User: The target is a DUF2642 domain-containing protein from Paenibacillaceae: MITDEQLDLYRVESTFLRVIRDVNPTNDVRGIVVAWDDDSVLIRKKNRRVVKLSRHYVYQLYSEERPPEYMLPQEPVEPDGVSDDTE

The starting binder is a nanobody: EVQLVESGGGLVKPGGSLRLSCAASGFSISDELMFWFRQAPGKEREFVSAITDDGDIVYADSVKGRFTISRDNAKNSLYLQMNSLRAEDTAVYYCVTDVLRGGEWIDYWGQGTLVTVSS

The two are predicted to dock like this:
């Protein structure tokens, strides 16, 4: 579970993150940290929407590759870019 | 023009309660992420609570279980019910919203309302 210290660093720097919810990359959320509590993180997406996500999801830099345990057995993996404009 | 006006602050004994209000104009609070922040003397601004446009809520750990954020869309107002107040809650409380302008998030802050909890 991501720590308060890491979340505060991400918030202060407005770090663009990938939040992984499951093995399906279309369920990823991308954005910046705006607030959190002991169970949840608020992420603001590029389309201005703010979503409340489980603090137990995987939070990583958008530039990092998905961890192997969150890859589908075959594919699909997005080749590049941010898909927060998939409204 | 976006404006936020806080009220309801005052002097209260430890264990007491206060209800803060924030009257918003120039936008609909139901469409935006709304925050309460506070700033104690000599300290940096501290997150207290937020409510999303969808009605999801978060609280800082230090206030969880004691404070309740809410809104009244018909009055375009945000509220903070503060119970079981402690000396550590002494601060100026701010109503805050963010607006995206020219690719940047710009914060709008009220002037604040002072809460003093006498120890």
């Amino acid at each position: 579970m991501i720590t308060d210290e890491q979340l505060d660093l991400y918030r202060v720097e407005s770090t663009f993150l990938r939040v992984i919810r499951d093995v399906n990359p279309t369920n990823d959320v991308r954005g910046i940290v705006v607030a959190w509590d002991d169970d949840s993180v608020l992420i603001r997406k590029k389309n201005r929407r703010v979503v409340k996500l489980s603090r137990h999801y995987v939070y990583q830099l958008y530039s990092e590759e998905r961890p192997p345990e969150y890859m589908l057995p075959q594919e699909p993996v997005e080749p590049d870019g941010v898909s927060d404009d998939t409204e | 023009e976006v404006q936020l006006v806080e009220s309801g602050g005052g002097l209260v004994k430890p264990g007491g309660s206060l209800r803060l209000s924030c009257a918003a104009s120039g936008f609909s609070i139901s469409d935006e992420l709304m925050f309460w922040f506070r700033q104690a003397p000599g300290k940096e601004r501290e997150f207290v609570s937020a409510i999303t446009d969808d009605g999801d809520i978060v609280y800082a750990d230090s206030v969880k279980g004691r404070f309740t954020i809410s809104r009244d869309n018909a009055k375009n107002s945000l509220y903070l019910q503060m119970n079981s107040l402690r000396a550590e809650d002494t601060a100026v409380y701010y109503c805050v919203t963010d607006v995206l302008r020219g690719g940047e998030w710009i914060d709008y802050w009220g002037q604040g309302t002072l809460v003093t909890v006498s120890s």

Where do they meet?

Expert: Mostly along the target's strands, where Val34, Ala35, Leu42 and Val50 offer nonpolar surface and Arg44, Arg48, Arg49 and Lys52 carry positive charge. Target Asp37 and Asp38 lie in an acidic loop. The binder uses all three CDRs and some framework, numbered sequentially here rather than by an antibody scheme. All structures and binding effects are computed predictions, not experimental measurements.

User: True or false: the binder edits Phe35 to Tyr and Thr52 to Asp would cost some binding.

Expert: True, binding is predicted to drop. Binder Thr52 in CDR2 rests against target Leu42 and Val50, while Phe35 in CDR1 grazes target Val34. The variant has no reliable pose. A charge against nonpolar side chains may be costly, but either edit could be responsible.

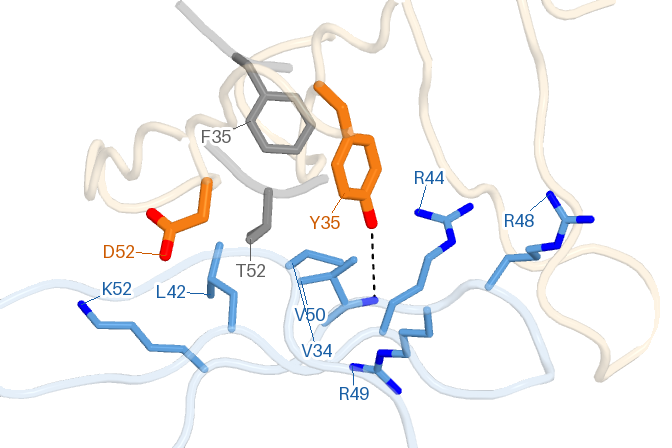
Binder Thr52 to Asp and Phe35 to Tyr near target Val34, Leu42 and Val50, with old side chains gray, new ones orange and target residues blue. Each close-up shows one of several predicted models, with close polar atoms joined by dashes; only those that persist from model to model count as bonds in the text.

User: Would Asp53 to Tyr be considered an affinity-maturing edit?

Expert: No, it erodes predicted affinity. Binder Asp53 in CDR2 only brushes target Arg49 and Val50. Removing a negative charge near an arginine might hurt, though the tyrosine design cannot be placed well enough to tell.

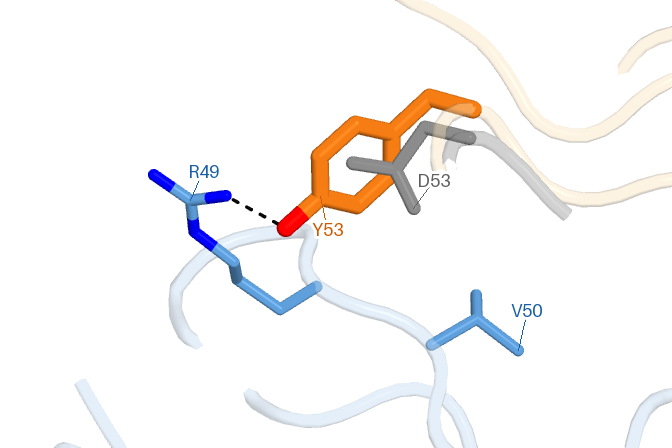
Binder Asp53 to Tyr beside target Arg49 and Val50.

User: Identify the impact of Leu33 to Ile plus Val58 to Ile on binding strength.

Expert: Predicted binding strength decreases. Binder Leu33 in CDR1 lies against target Val34 and Val50, and Val58 in CDR2 against target Asp37 and Leu42. No dependable complex emerges. Both edits keep the side chains nonpolar, which suggests that shape matters at one position or both.

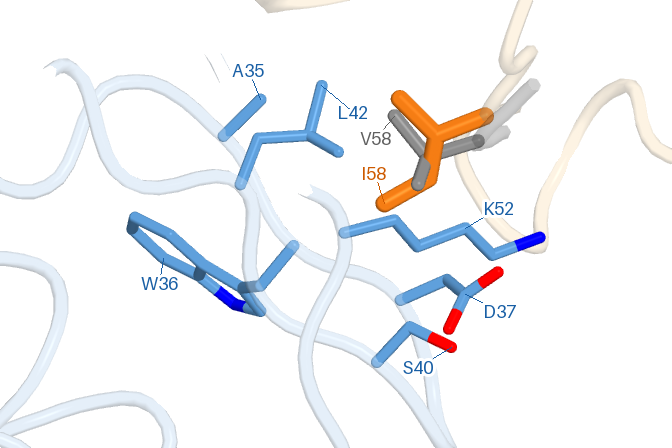
Binder Val58 to Ile near target Trp36, Asp37 and Leu42.

User: What is your best estimate: does Ile57 to Thr with Asp107 to Arg strengthen, weaken or preserve binding?

Expert: It strengthens binding greatly, by this prediction. Binder residue 57 in CDR2 makes a backbone hydrogen bond to target Lys52 before and after, and residue 107 in CDR3 has no lasting target contact in either form. The contacts do not explain the gain, and neither edit can be credited alone. Both carry forward into the parent sequence, the best design so far, on which new edits are made.

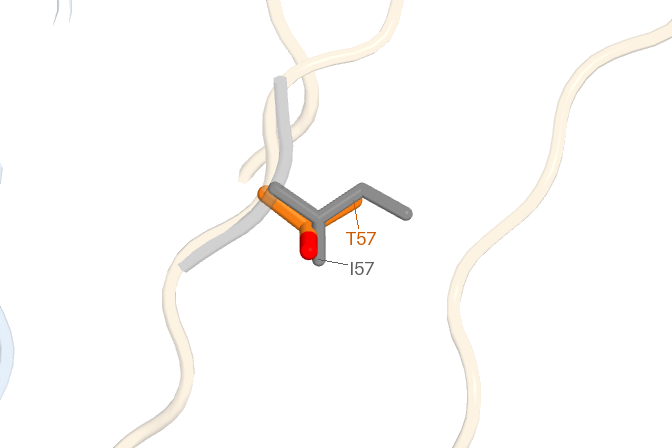
Binder Ile57 to Thr, with no target residue near enough to draw.

User: Is the design with Ala50 to Val and Trp105 to Lys worse at binding than the parent sequence?

Expert: Yes, it is predicted to be far worse. Binder Trp105 in CDR3 lies against target Arg44 and Arg48, and Ala50 in CDR2 just reaches target Leu42. The new pose is uncertain. Aromatic rings pair well with arginine, whereas lysine could repel it, though the larger valine may also contribute.

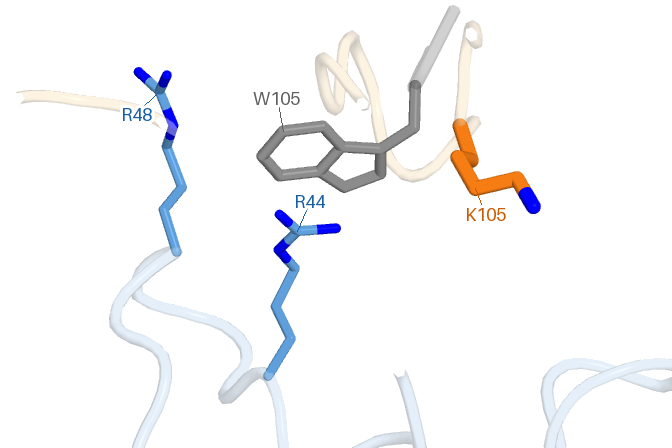
Binder Trp105 to Lys, laid onto the earlier design's pose, with target Arg44 and Arg48.

User: Is Asp56 to Trp with Trp105 to Tyr predicted to improve on the parent sequence?

Expert: No, it is a large predicted step backward. Binder Asp56 in CDR2 sits against target Lys52, and tryptophan replaces its complementary charge with bulk. Tyrosine at binder position 105 offers the target arginines a smaller ring. Either could matter, and there is no trustworthy pose to inspect.

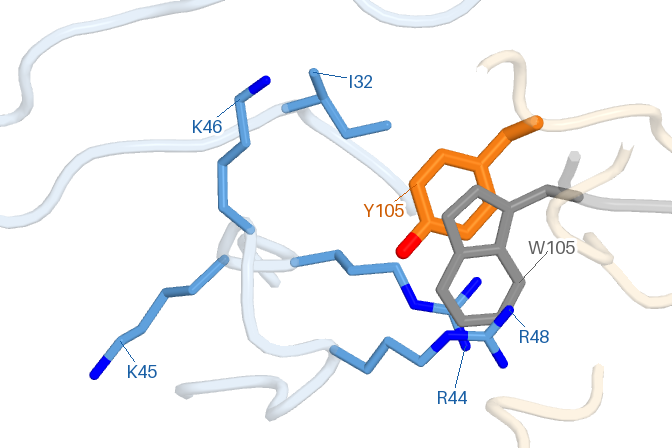
Binder Trp105 to Tyr near target Arg44, Lys46 and Arg48.

User: True or false: Glu32 to Asp with Asp56 to Tyr would cost some binding.

Expert: True, much of the predicted binding is lost, and the complex is poorly defined. Binder Glu32 in CDR1 forms a salt bridge with target Arg48 in the starting design but has no stable contact in this parent. Putting another ring in place of the acid beside target Lys52 is a plausible cause, although that edit is not isolated.

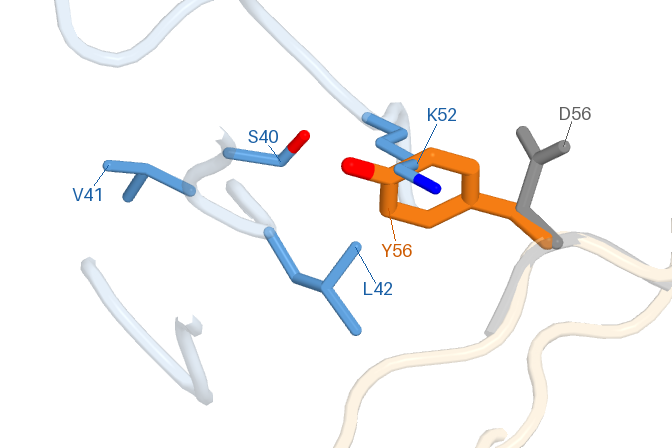
Binder Asp56 to Tyr, laid onto the earlier design's pose, near target Leu42 and Lys52.

User: Would Leu100 to Gly mature affinity?

Expert: No, it sharply erodes computed affinity. Binder Leu100 in CDR3 leans on target Arg48, which glycine hardly reaches. Elsewhere, binder Asp61 comes against target Asp38, and binder Arg107 approaches target Arg11, both like-charge pairings. Lost packing and a looser loop probably contribute.

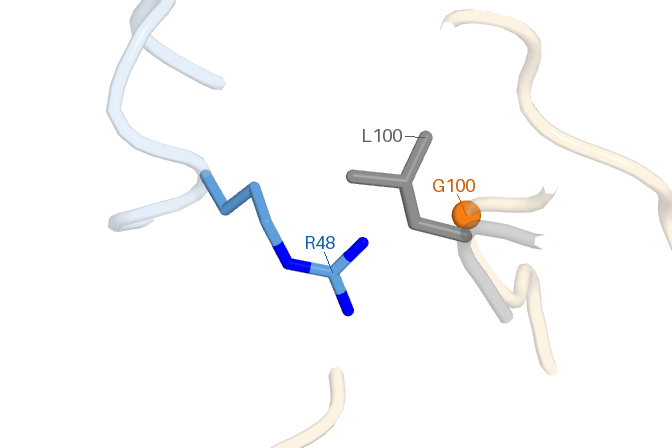
Binder Leu100 to Gly beside target Arg48.

User: Identify the impact of Leu33 to Ile alone.

Expert: Modelled binding strength decreases steeply. The binder's leucine touches both Val34 and Val50 on the target, while isoleucine keeps only Val50. Branching closer to the backbone apparently stops it from spanning the two valines, despite having the same atoms.

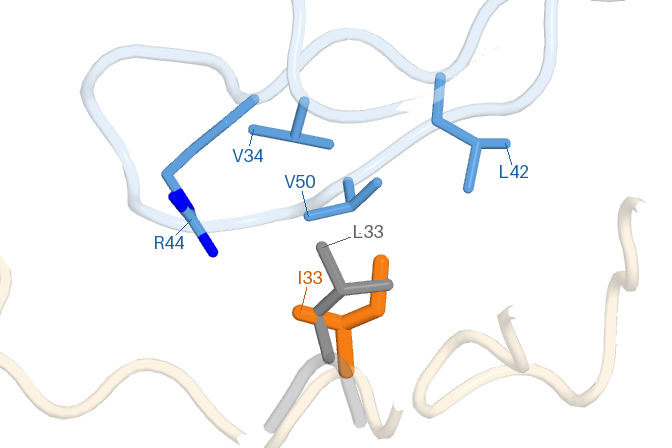
Binder Leu33 to Ile among target Val34, Leu42, Arg44 and Val50.

User: By your estimate, does Phe35 to Ser with Ala50 to Leu strengthen, weaken or preserve binding?

Expert: It weakens binding greatly, by this prediction. Binder Phe35 skims target Val34 and Ala35, and binder Ala50 lightly meets target Leu42. The variant cannot be placed reliably. Such faint contacts explain little, though removing a ring and enlarging an alanine might reshape the binder's own surface.

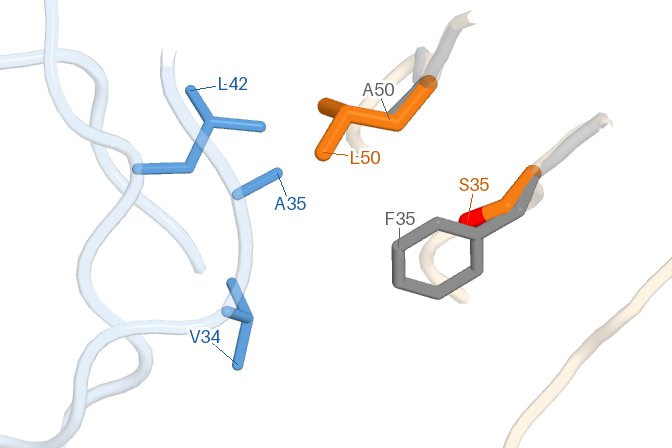
Binder Ala50 to Leu and Phe35 to Ser, laid onto the earlier design's pose, with target Val34, Ala35 and Leu42.

User: Is the Thr57 to Gln design worse at binding than the parent sequence?

Expert: Yes, it is computed to be worse. The backbone hydrogen bond to target Lys52 survives, but binder Leu33 loses its packing with target Val50, and binder Asp61 meets target Asp38. The side chain at 57 may therefore act indirectly, by influencing how the binder sits.

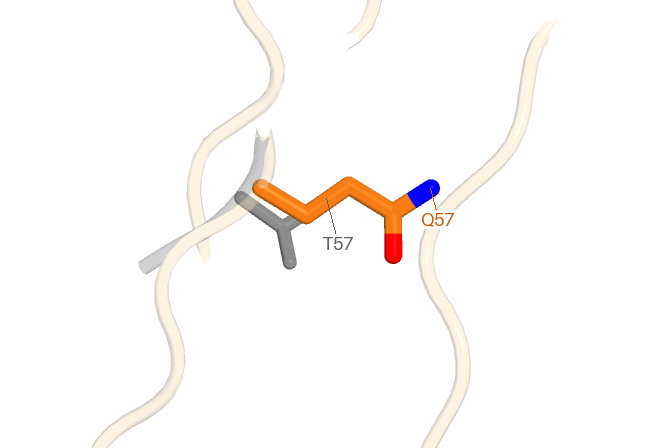
Binder Thr57 to Gln, with no target residue close enough to show.

User: Is Val58 to Phe predicted to be an improvement?

Expert: No, the prediction is a major step backward. Binder Val58 fits against target Asp37 and Leu42, and phenylalanine yields no convincing pose. Space there is probably limited, which would also fit the earlier loss in the design containing Ile58.

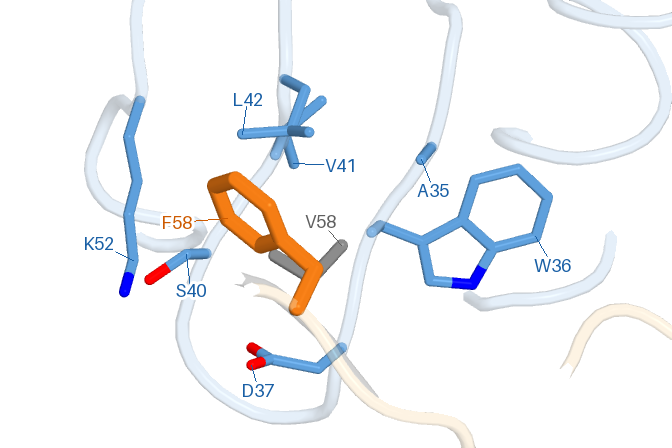
Binder Val58 to Phe, laid onto the earlier design's pose, near target Trp36, Asp37 and Leu42.

User: True or false: Asp56 to Leu with Leu100 to Ile would cost some binding.

Expert: True, the expected loss is large. Binder Leu56 only grazes target Val50 and Lys52, and binder Ile100 scarcely meets target Arg48, whereas the old residues pack against that lysine and arginine. Binder Leu33 also loses target Val50, and binder Thr52 loses target Leu42. The like-charge pairings seen with Gly100 return, so the disturbance seems to spread across the interface.

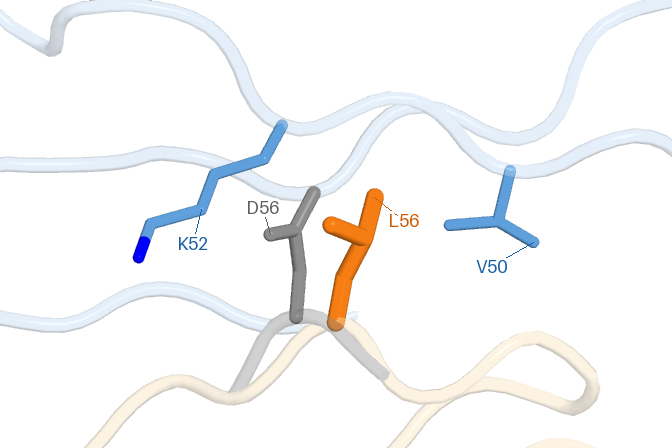
Binder Asp56 to Leu beside target Val50 and Lys52.

User: Would Leu33 to Gly count as affinity-maturing?

Expert: No, it severely erodes predicted affinity. Glycine removes the side chain that covers target Val34 and Val50, and no reliable complex remains. Together with the isoleucine result, this suggests that the position needs both leucine's bulk and its shape.

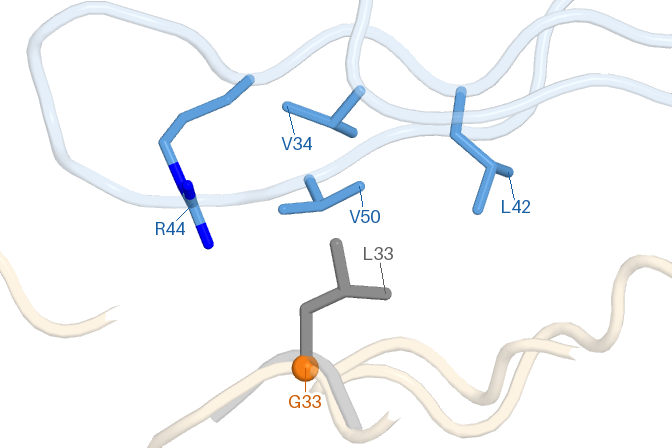
Binder Leu33 to Gly, laid onto the earlier design's pose, near target Val34 and Val50.

User: Identify the impact of Asp54 to Ile on binding strength.

Expert: Predicted binding strength increases. Binder Asp54 in CDR2 forms a salt bridge with target Arg49, which isoleucine merely brushes, so these contacts do not explain the gain. Neighbouring binder Asp53 pairs with that arginine in the new design, perhaps making a second acid unnecessary. Ile54 joins the parent sequence.

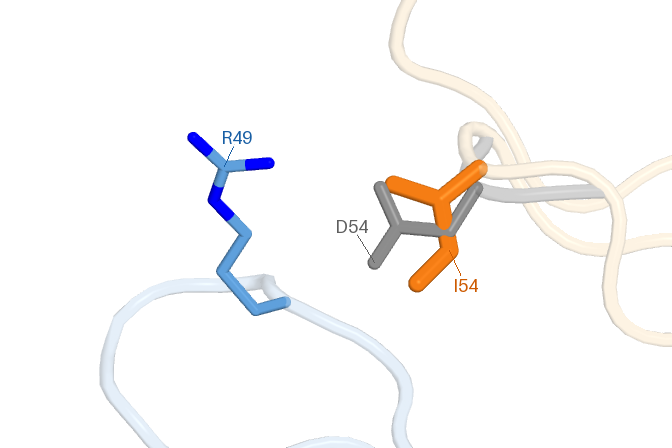
Binder Asp54 to Ile beside target Arg49.

User: What is your estimate for Phe35 to Lys with Leu100 to Met: stronger, weaker or preserved binding?

Expert: Weaker, by this prediction. Binder Lys35 trades light contact with target Val34 and Ala35 for a hydrogen bond to the Val34 backbone. Binder Met100 rests on target Arg48, as leucine does. Placing a charge beside nonpolar surface may cost more than the bond returns, though methionine could share the blame.

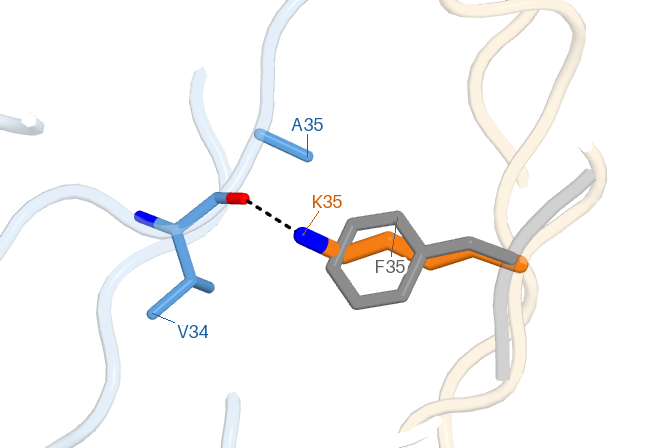
Binder Phe35 to Lys beside target Val34 and Ala35.

User: Is the design with Asp98 to Ala and Trp105 to Arg worse than the parent sequence?

Expert: Yes, its modelled binding is much worse. Binder Asp98 in CDR3 lightly touches target Arg44, and alanine makes no persistent contact. Unlike tryptophan, binder Arg105 packs only against target Arg44, and it brings positive charge close to both that residue and target Arg48. Repulsion is a likely cause, possibly compounded by removing the acid.

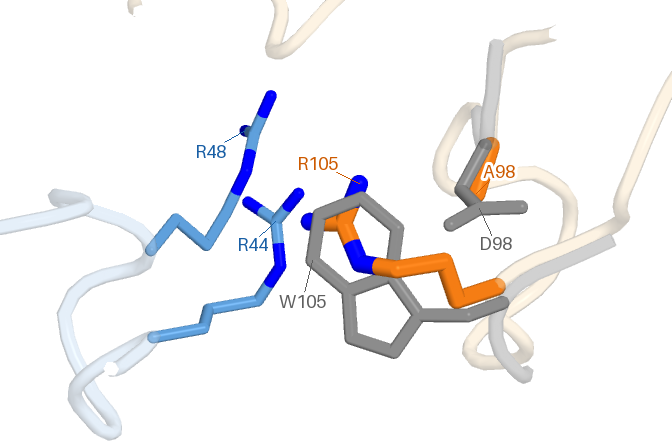
Binder Trp105 to Arg and Asp98 to Ala with target Arg44 and Arg48.

User: Is Asp56 to Leu alone predicted to improve on the parent sequence?

Expert: No, it is predicted to be a long step backward. Leucine still lies against target Lys52 but cannot complement its charge, and binder Asp53 loses its salt bridge with target Arg49. Every design replacing Asp56 fares much worse, which suggests that a small acidic side chain suits this spot.

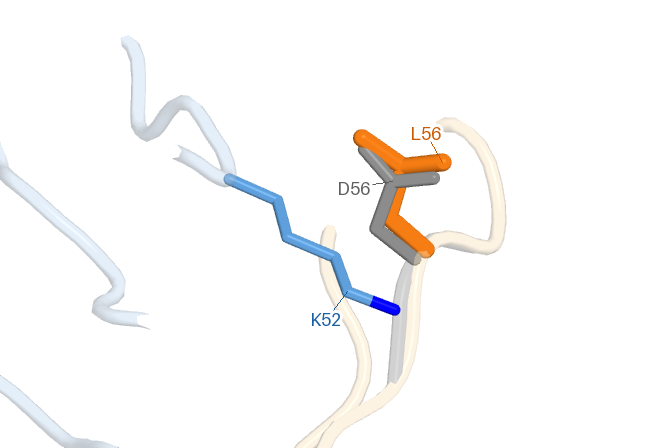
Binder Asp56 to Leu beside target Lys52.

User: Which design ranks best overall?

Expert: The one carrying Asp54 to Ile, Ile57 to Thr and Asp107 to Arg: EVQLVESGGGLVKPGGSLRLSCAASGFSISDELMFWFRQAPGKEREFVSAITDIGDTVYADSVKGRFTISRDNAKNSLYLQMNSLRAEDTAVYYCVTDVLRGGEWIRYWGQGTLVTVSS

Its predicted binding is far better than the starting design's, and its interface is modelled with confidence.

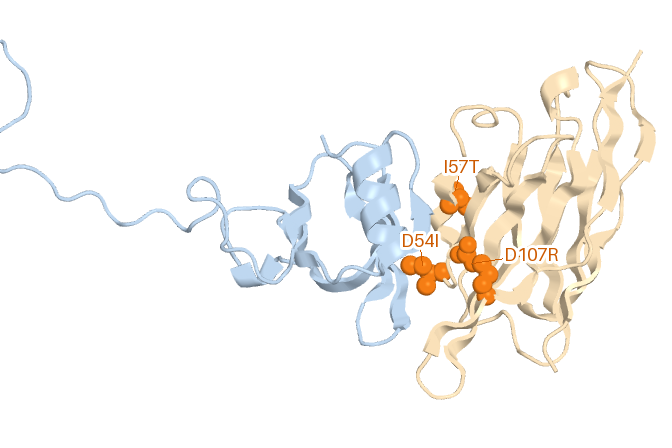
The whole final complex, with the target pale blue, the binder pale orange and side chains that differ from the start as orange spheres.

User: What does this target want from a binder?

Expert: The predictions favor closely fitted side chains over its nonpolar strands: binder Leu33 on target Val34 and Val50, binder Thr52 on target Leu42 and Val50, and binder Val58 on target Trp36, Asp37 and Leu42. Binder Phe47 covers target Ala35.

Around the basic residues, they favor binder Trp105's broad ring on target Arg44 and Arg48, with binder Leu100 also on the latter. The binder acids Glu32, Asp53 and Asp56 meet target Arg48, Arg49 and Lys52, respectively. Binder Thr57 and Tyr59 add backbone hydrogen bonds to target Lys52 and Asp37, while binder Lys64 pairs with the acidic loop. Binder Ile54 is favored too, as is Thr57 together with Arg107, for reasons the contacts leave open.

The predictions argue against shrinking or rebranching binder Leu33, stripping the side chain from Leu100, putting a ring at 58, replacing Asp56 with a large uncharged residue and, judging from paired edits, placing positive charge at 105.